Mutating a minibinder against a RelE/ParE family toxin

How does a small helical protein cover an oily patch while satisfying the charges and backbone groups around its rim? That is the problem posed by this site on a type II toxin-antitoxin system RelE/ParE family toxin from Hyphomicrobiales.

Target sequence: MRVRWSESSLSDIDDIFSYIHERNRTAAVAVVEHIKAVAGLLQDFPEVGHLTDEPGVRMFPTVRYPYLIFYTVNPAEAEIVILHVRHGAQQPRP

Starting minibinder, 69 residues: MSDEEVYIRLVRAFERAERRGRRISEASVRAALAIVERRPRPSPGFSERMARRARRFFLRLLDRVERAR

The target's Leu41, Phe45, Phe60 and Val63 offer a nonpolar surface, bordered by Asp44, Glu47, His50 and Arg64. The starting binder, our first lead, lays two helices across it. All structures and effects described here come from computational prediction and assessment of the interface, not from measurement.

1. Q: What happens when the binder takes Arg9Thr, Phe14Ile and Arg22Met together? A: The mutant scores far below the starting design, which stays the lead. In the original, binder Arg9 hydrogen-bonds to target His50 and the Val48 backbone, Phe14 rests on target Leu41 and Phe45, and Arg22 bonds to the target's Asp44 backbone. The mutant cannot be placed reliably on the target, so there are no new contacts to read. Removing two hydrogen-bond donors and an aromatic ring probably costs too much, though their shares cannot be separated.

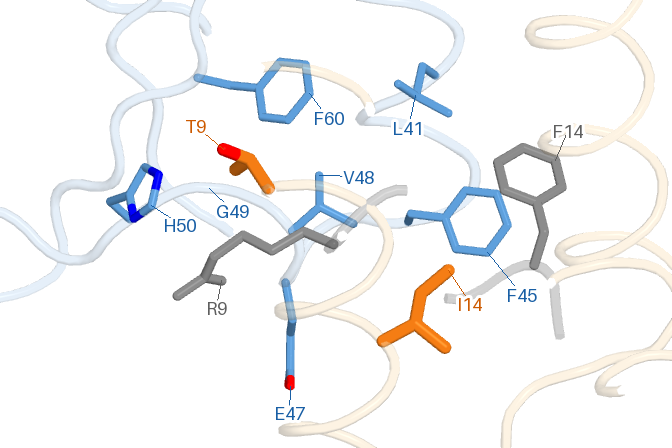
Arg9Thr and Phe14Ile, with old side chains in gray, new ones in orange, and target residues including Leu41, Phe45, Val48 and His50 in blue. Dashes in these pictures mark polar contacts in a single prediction; a bond that most other predictions lack is treated as absent in the text.

2. Q: What does Pro42Gly do in a binder loop? A: It is predicted to be beneficial, and this mutant becomes the current lead. Neither residue keeps a steady hold on the target, so contacts do not explain the gain. Glycine allows backbone angles that proline forbids, which may let the loop settle more comfortably.

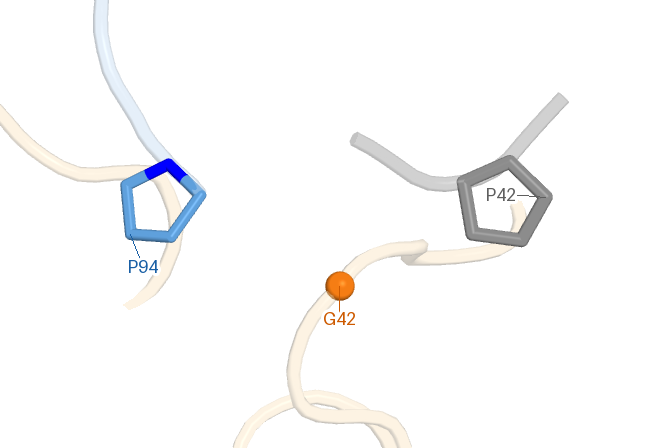
Pro42Gly, with the old binder laid onto the new pose and target Pro94 drawn.

3. Q: How does Ile35Met fare in the second helix? A: It is predicted to be neutral and is not kept. Both side chains lie against target Val38 and Phe60, while methionine exchanges a contact with target Val63 for one with Thr62. Either a branched or a flexible nonpolar side chain appears able to cover this spot.

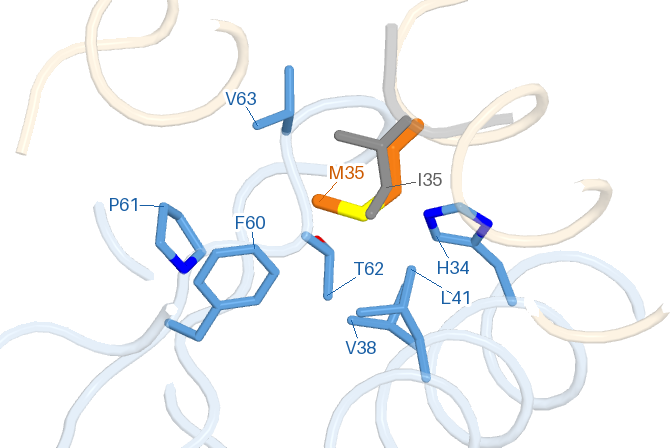
Ile35Met beside target Val38, Phe60, Thr62 and Val63.

4. Q: And Met1His, at the binder's amino terminus? A: This scores about level with the current lead, which stands. Methionine touches target His50 and Pro61, whereas histidine hydrogen-bonds to His50 and touches Met59. Binder Arg9 also gains a bond to the target's Glu47 backbone. Exposed hydrogen bonds compete with water, which may be why these bring no clear return.

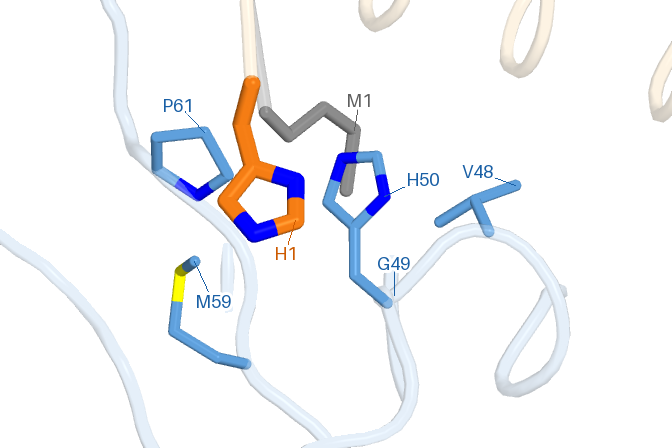
Met1His with target His50, Met59 and Pro61.

5. Q: Suppose Ala31Thr and Arg38Asn arrive together? A: The pair is computed to be neutral and is set aside. Threonine keeps alanine's contacts with target Ala37 and Leu41 and adds target Val38. Asparagine lies against target Arg64, as arginine does. Each mutation may matter little, or their effects may cancel.

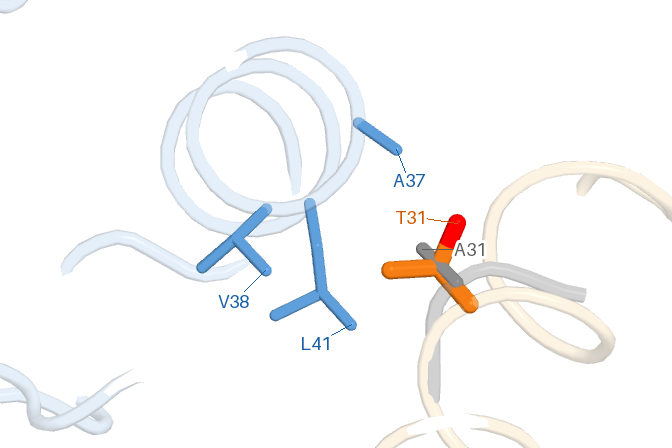
Ala31Thr with target Ala37, Val38 and Leu41.

6. Q: What follows from Arg9His, Arg16Lys and Arg22Glu? A: They are predicted to be strongly deleterious, and none is kept. Binder position 9 loses its bond to the target's Val48 backbone and only grazes Val48 and His50. Position 16 gives up a faint contact with target Glu47, and position 22 leaves both the Asp44 backbone and Phe45. Glutamate cannot donate a hydrogen bond as arginine does, and this acidic rim may repel it, but all three mutations could contribute.

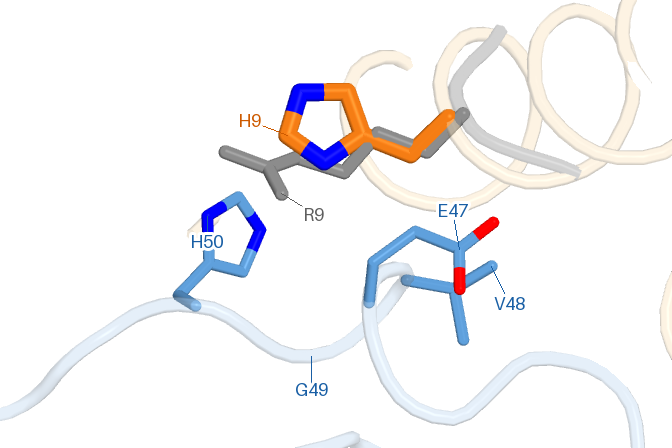
Arg9His near target Glu47, Val48, Gly49 and His50.

7. Q: Where does Arg38Met leave the design? A: It scores below the current lead and is dropped. Methionine still meets target Arg64 and also reaches target His34. Removing a positive charge beside another sounds attractive, as does an extra contact, so the contacts leave this loss unexplained.

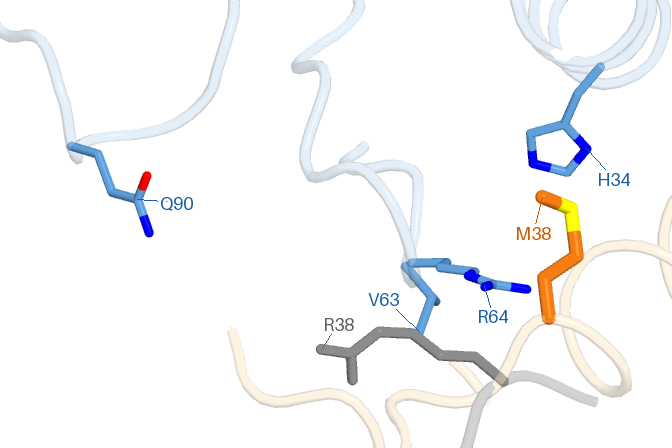
Arg38Met with target His34, Val63 and Arg64.

8. Q: What about a polar side chain there, Arg38Gln? A: This too is expected to hurt, so arginine stays. Glutamine touches target His34 and Arg64 and hydrogen-bonds to the backbone of Val63 and Arg64. Binder Arg9 even gains contacts with target Glu47 and Val48. Nothing here accounts for the decline, a reminder that more contacts need not make a better design.

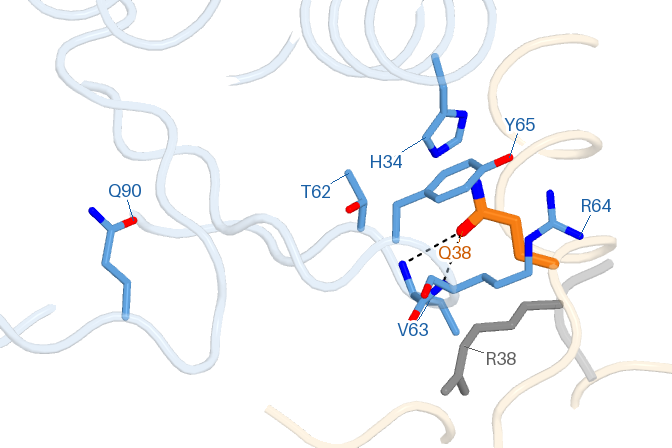
Arg38Gln among target His34, Thr62, Val63 and Arg64.

9. Q: How does the binder respond to Tyr7Phe, Ser28Arg and Ala31Thr? A: The combination is computed to be favorable, and all three enter the current lead. Serine at binder position 28 hydrogen-bonds to target Asp44. Arginine forms a salt bridge with that residue, bonds to the Gly40 backbone and stretches along Leu41. Binder Phe7 retains the contact with target Val63, Thr31 again adds target Val38, and Met1 picks up target Phe60. With a charged tip on a nonpolar stem, arginine suits the edge of an oily patch and is a plausible source of the gain, although no mutant isolates it.

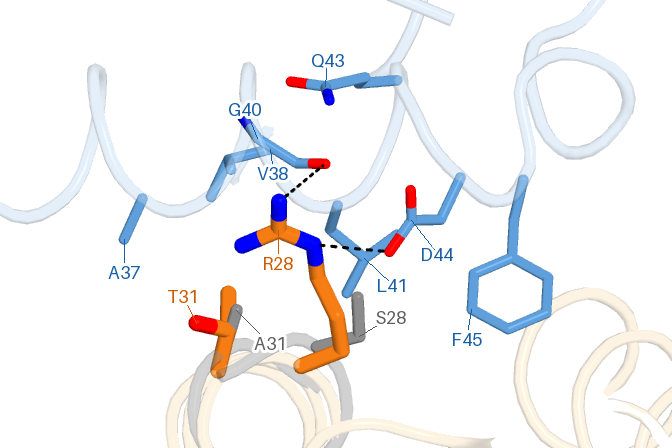
Ser28Arg and Ala31Thr with target Val38, Gly40, Leu41 and Asp44.

10. Q: What is the effect of Ala32Asp, in the second helix? A: It is expected to hurt badly and is discarded. Alanine only brushes target Leu41, yet with aspartate no dependable binding arrangement emerges. A larger, charged group beside that leucine may lose its water without finding a partner, or it may disturb the binder's own fold.

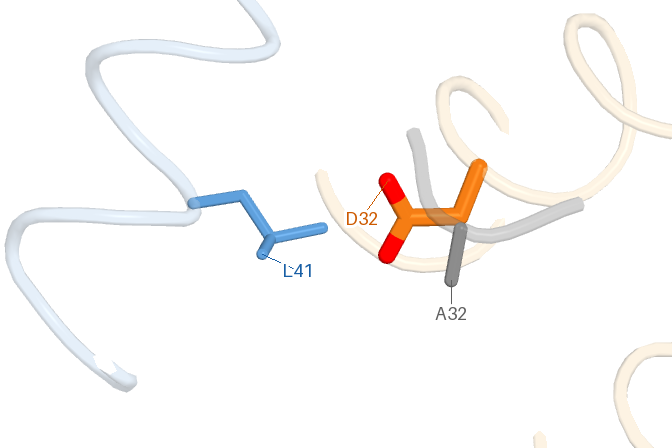
Ala32Asp, with the mutant laid onto the earlier design's pose and target Leu41 drawn.

11. Q: What if Ile35Met is paired with Arg38Asn? A: This mutant scores above the current lead and replaces it. Methionine keeps target Phe60 and Val63 but leaves target Val38. Asparagine stays against target Arg64 while giving up arginine's contacts with Val63. Elsewhere, binder Arg28 gains a hydrogen bond to target Gln43, Asp3 meets target Val63, Met1 shifts from target Phe60 to Gly49, and the Ala34 backbone loses a bond to target Arg64. Both mutations appear in earlier neutral mutants, so the benefit may depend on their pairing or on the changed lead.

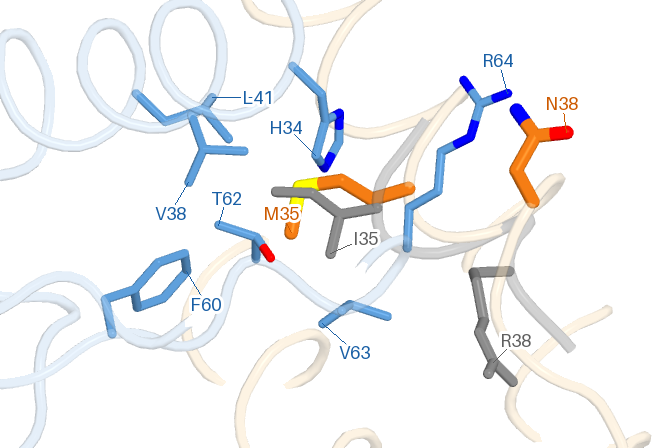
Ile35Met and Arg38Asn with target Val38, Phe60, Val63 and Arg64.

12. Q: How does Arg39Tyr play out, in the loop after the second helix? A: It is computed to be highly unfavorable, and the lead is unchanged. Arginine only skims target Val63. Tyrosine settles against it, but binder Leu10 loses target Leu41. One reading is that fitting a ring at the edge loosens the nonpolar center.

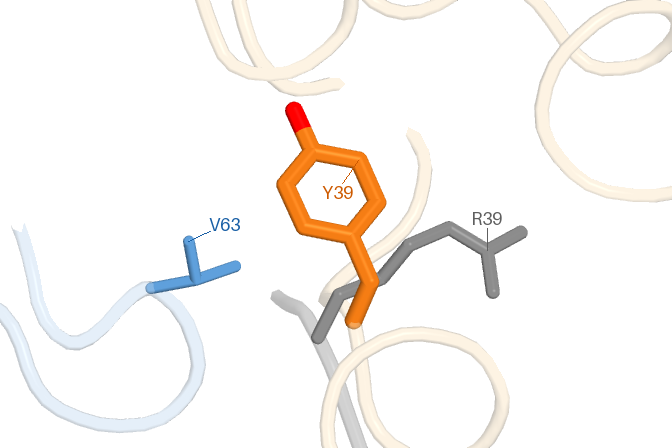
Arg39Tyr next to target Val63.

13. Q: What comes of Phe14Ala, in the first helix? A: The mutant scores far below the current lead and is not kept. Phenylalanine spans target Leu41 and Phe45, while the alanine mutant yields no trustworthy complex. A methyl group cannot cover the same surface. This single mutation suggests that the ring is an anchor, consistent with the first mutant, which has isoleucine here.

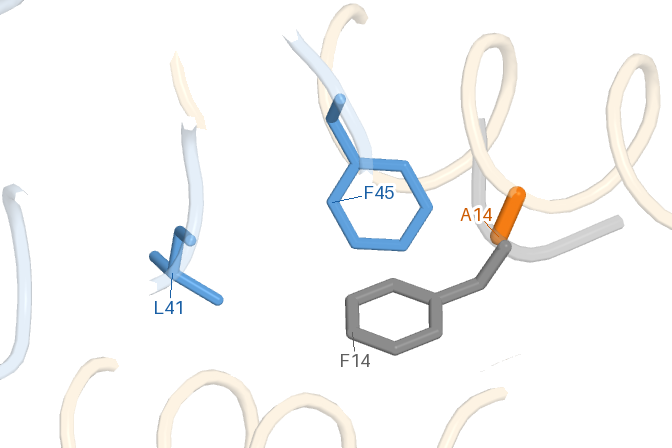
Phe14Ala with target Leu41 and Phe45.

14. Q: And Asp3Tyr, near the start of that helix? A: The prediction is neutral, so aspartate remains. Either side chain touches target Val63, but in the mutant binder Val6 loses that valine and binder Leu10 loses target Leu41. The ring may offset those losses. Since the same leucine contact vanishes with Arg39Tyr, its loss alone probably does not explain that much poorer result.

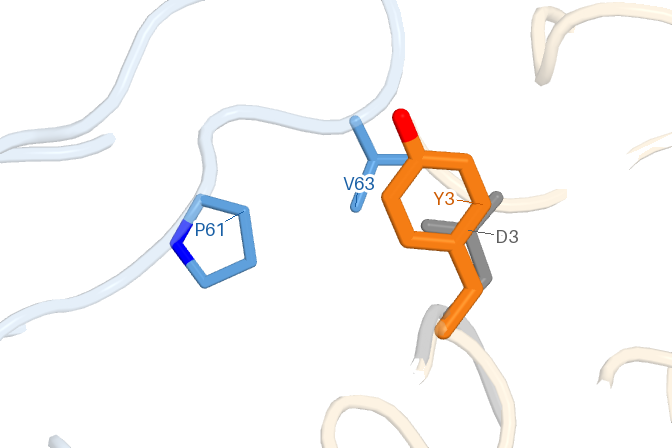
Asp3Tyr beside target Pro61 and Val63.

15. Q: What does Arg9His do by itself? A: It is predicted to be deleterious, and arginine is retained. Arginine hydrogen-bonds to the backbone of target Val48 and Gly49. Histidine keeps the Val48 bond and leans on target His50, but the Gly49 bond goes, as does binder Met1's contact with that glycine. Arginine's reach and multiple donors seem better matched to this stretch of backbone.

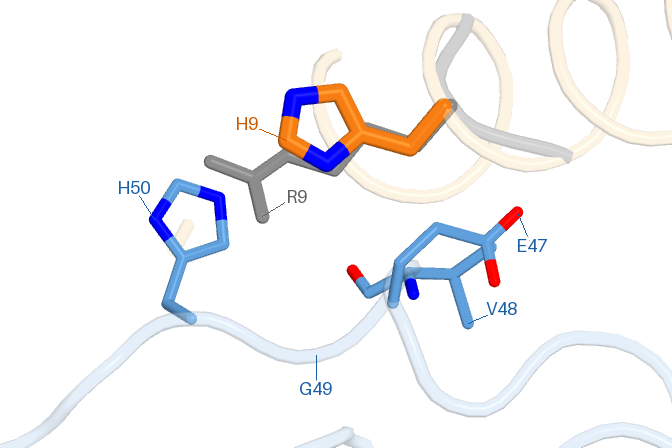
Arg9His with target Glu47, Val48, Gly49 and His50.

16. Q: How does Ala34Asp fare in the second helix? A: It is expected to help and joins the current lead. Alanine has no lasting contact with the target, whereas aspartate forms a salt bridge with target Arg64 and a hydrogen bond with target His34. Compare Ala32Asp, the same substitution two residues away: the likely difference is that here the carboxylate faces complementary partners.

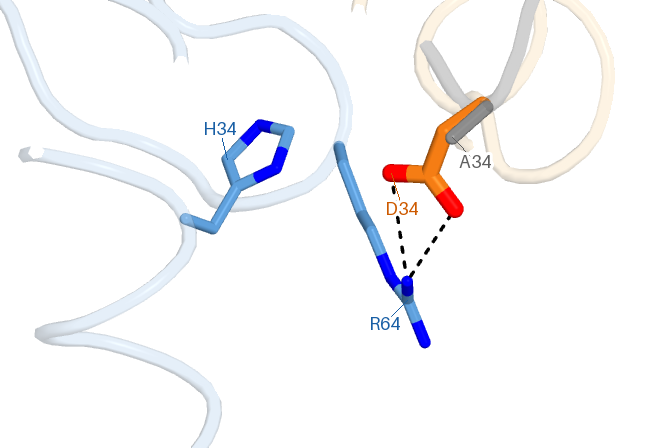
Binder Ala34Asp with target His34 and Arg64.

17. Q: What happens with Val6Asp, Met35Ile and Pro40Ile? A: The set is computed to be strongly unfavorable and is not adopted. Binder Val6 covers target Phe60, Pro61 and Val63, and aspartate trades all that for a hydrogen bond to target His50. Binder Ile35 keeps methionine's partners, while position 40 loses a light touch on target Val63 and Arg64. Binder Asp3, Phe7 and Leu10 also lose nonpolar contacts. A charge placed on the oily patch is the likeliest cause, though it is not tested alone.

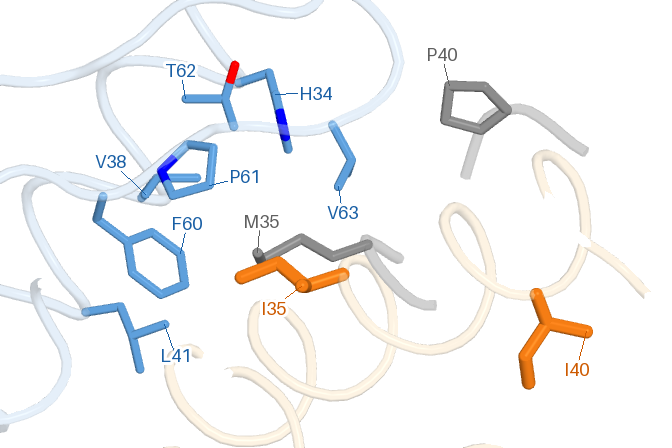
Met35Ile and Pro40Ile with target residues including Phe60, Pro61 and Val63.

The best design overall is mutant 16, carrying Tyr7Phe, Ser28Arg, Ala31Thr, Ala34Asp, Ile35Met, Arg38Asn and Pro42Gly. It scores far above the start, and its interface is predicted with confidence.

Final sequence: MSDEEVFIRLVRAFERAERRGRRISEARVRTALDMVENRPRGSPGFSERMARRARRFFLRLLDRVERAR

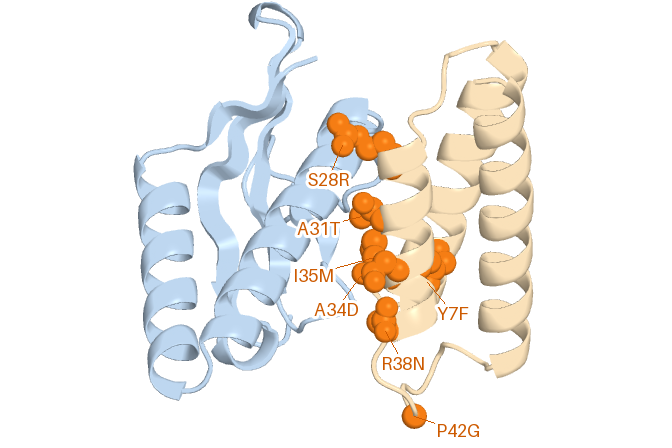
The whole final complex, with the target in pale blue, the binder in pale orange and side chains that differ from the start as orange spheres.

So what does this target want? The predictions favor a nonpolar binder face, with Val6, Phe7, Leu10 and Met35 covering target Leu41, Phe60 and Val63, and especially an aromatic Phe14 over target Leu41 and Phe45. Around it they favor matched polar groups: binder Arg9 for the target backbone at Val48 and Gly49, Arg22 and Arg28 for target Asp44, and Asp34 for target His34 and Arg64. Support for binder Phe7, Arg22, Arg28, Thr31 and Asn38 comes only from combined mutations, while glycine at loop position 42 is favorable alone.

The predictions disfavor shrinking binder Phe14, shortening Arg9, and placing methionine or glutamine at position 38 or tyrosine at 39. They also disfavor aspartate at 32, and probably at 6, where its charge would lie near the target's nonpolar surface.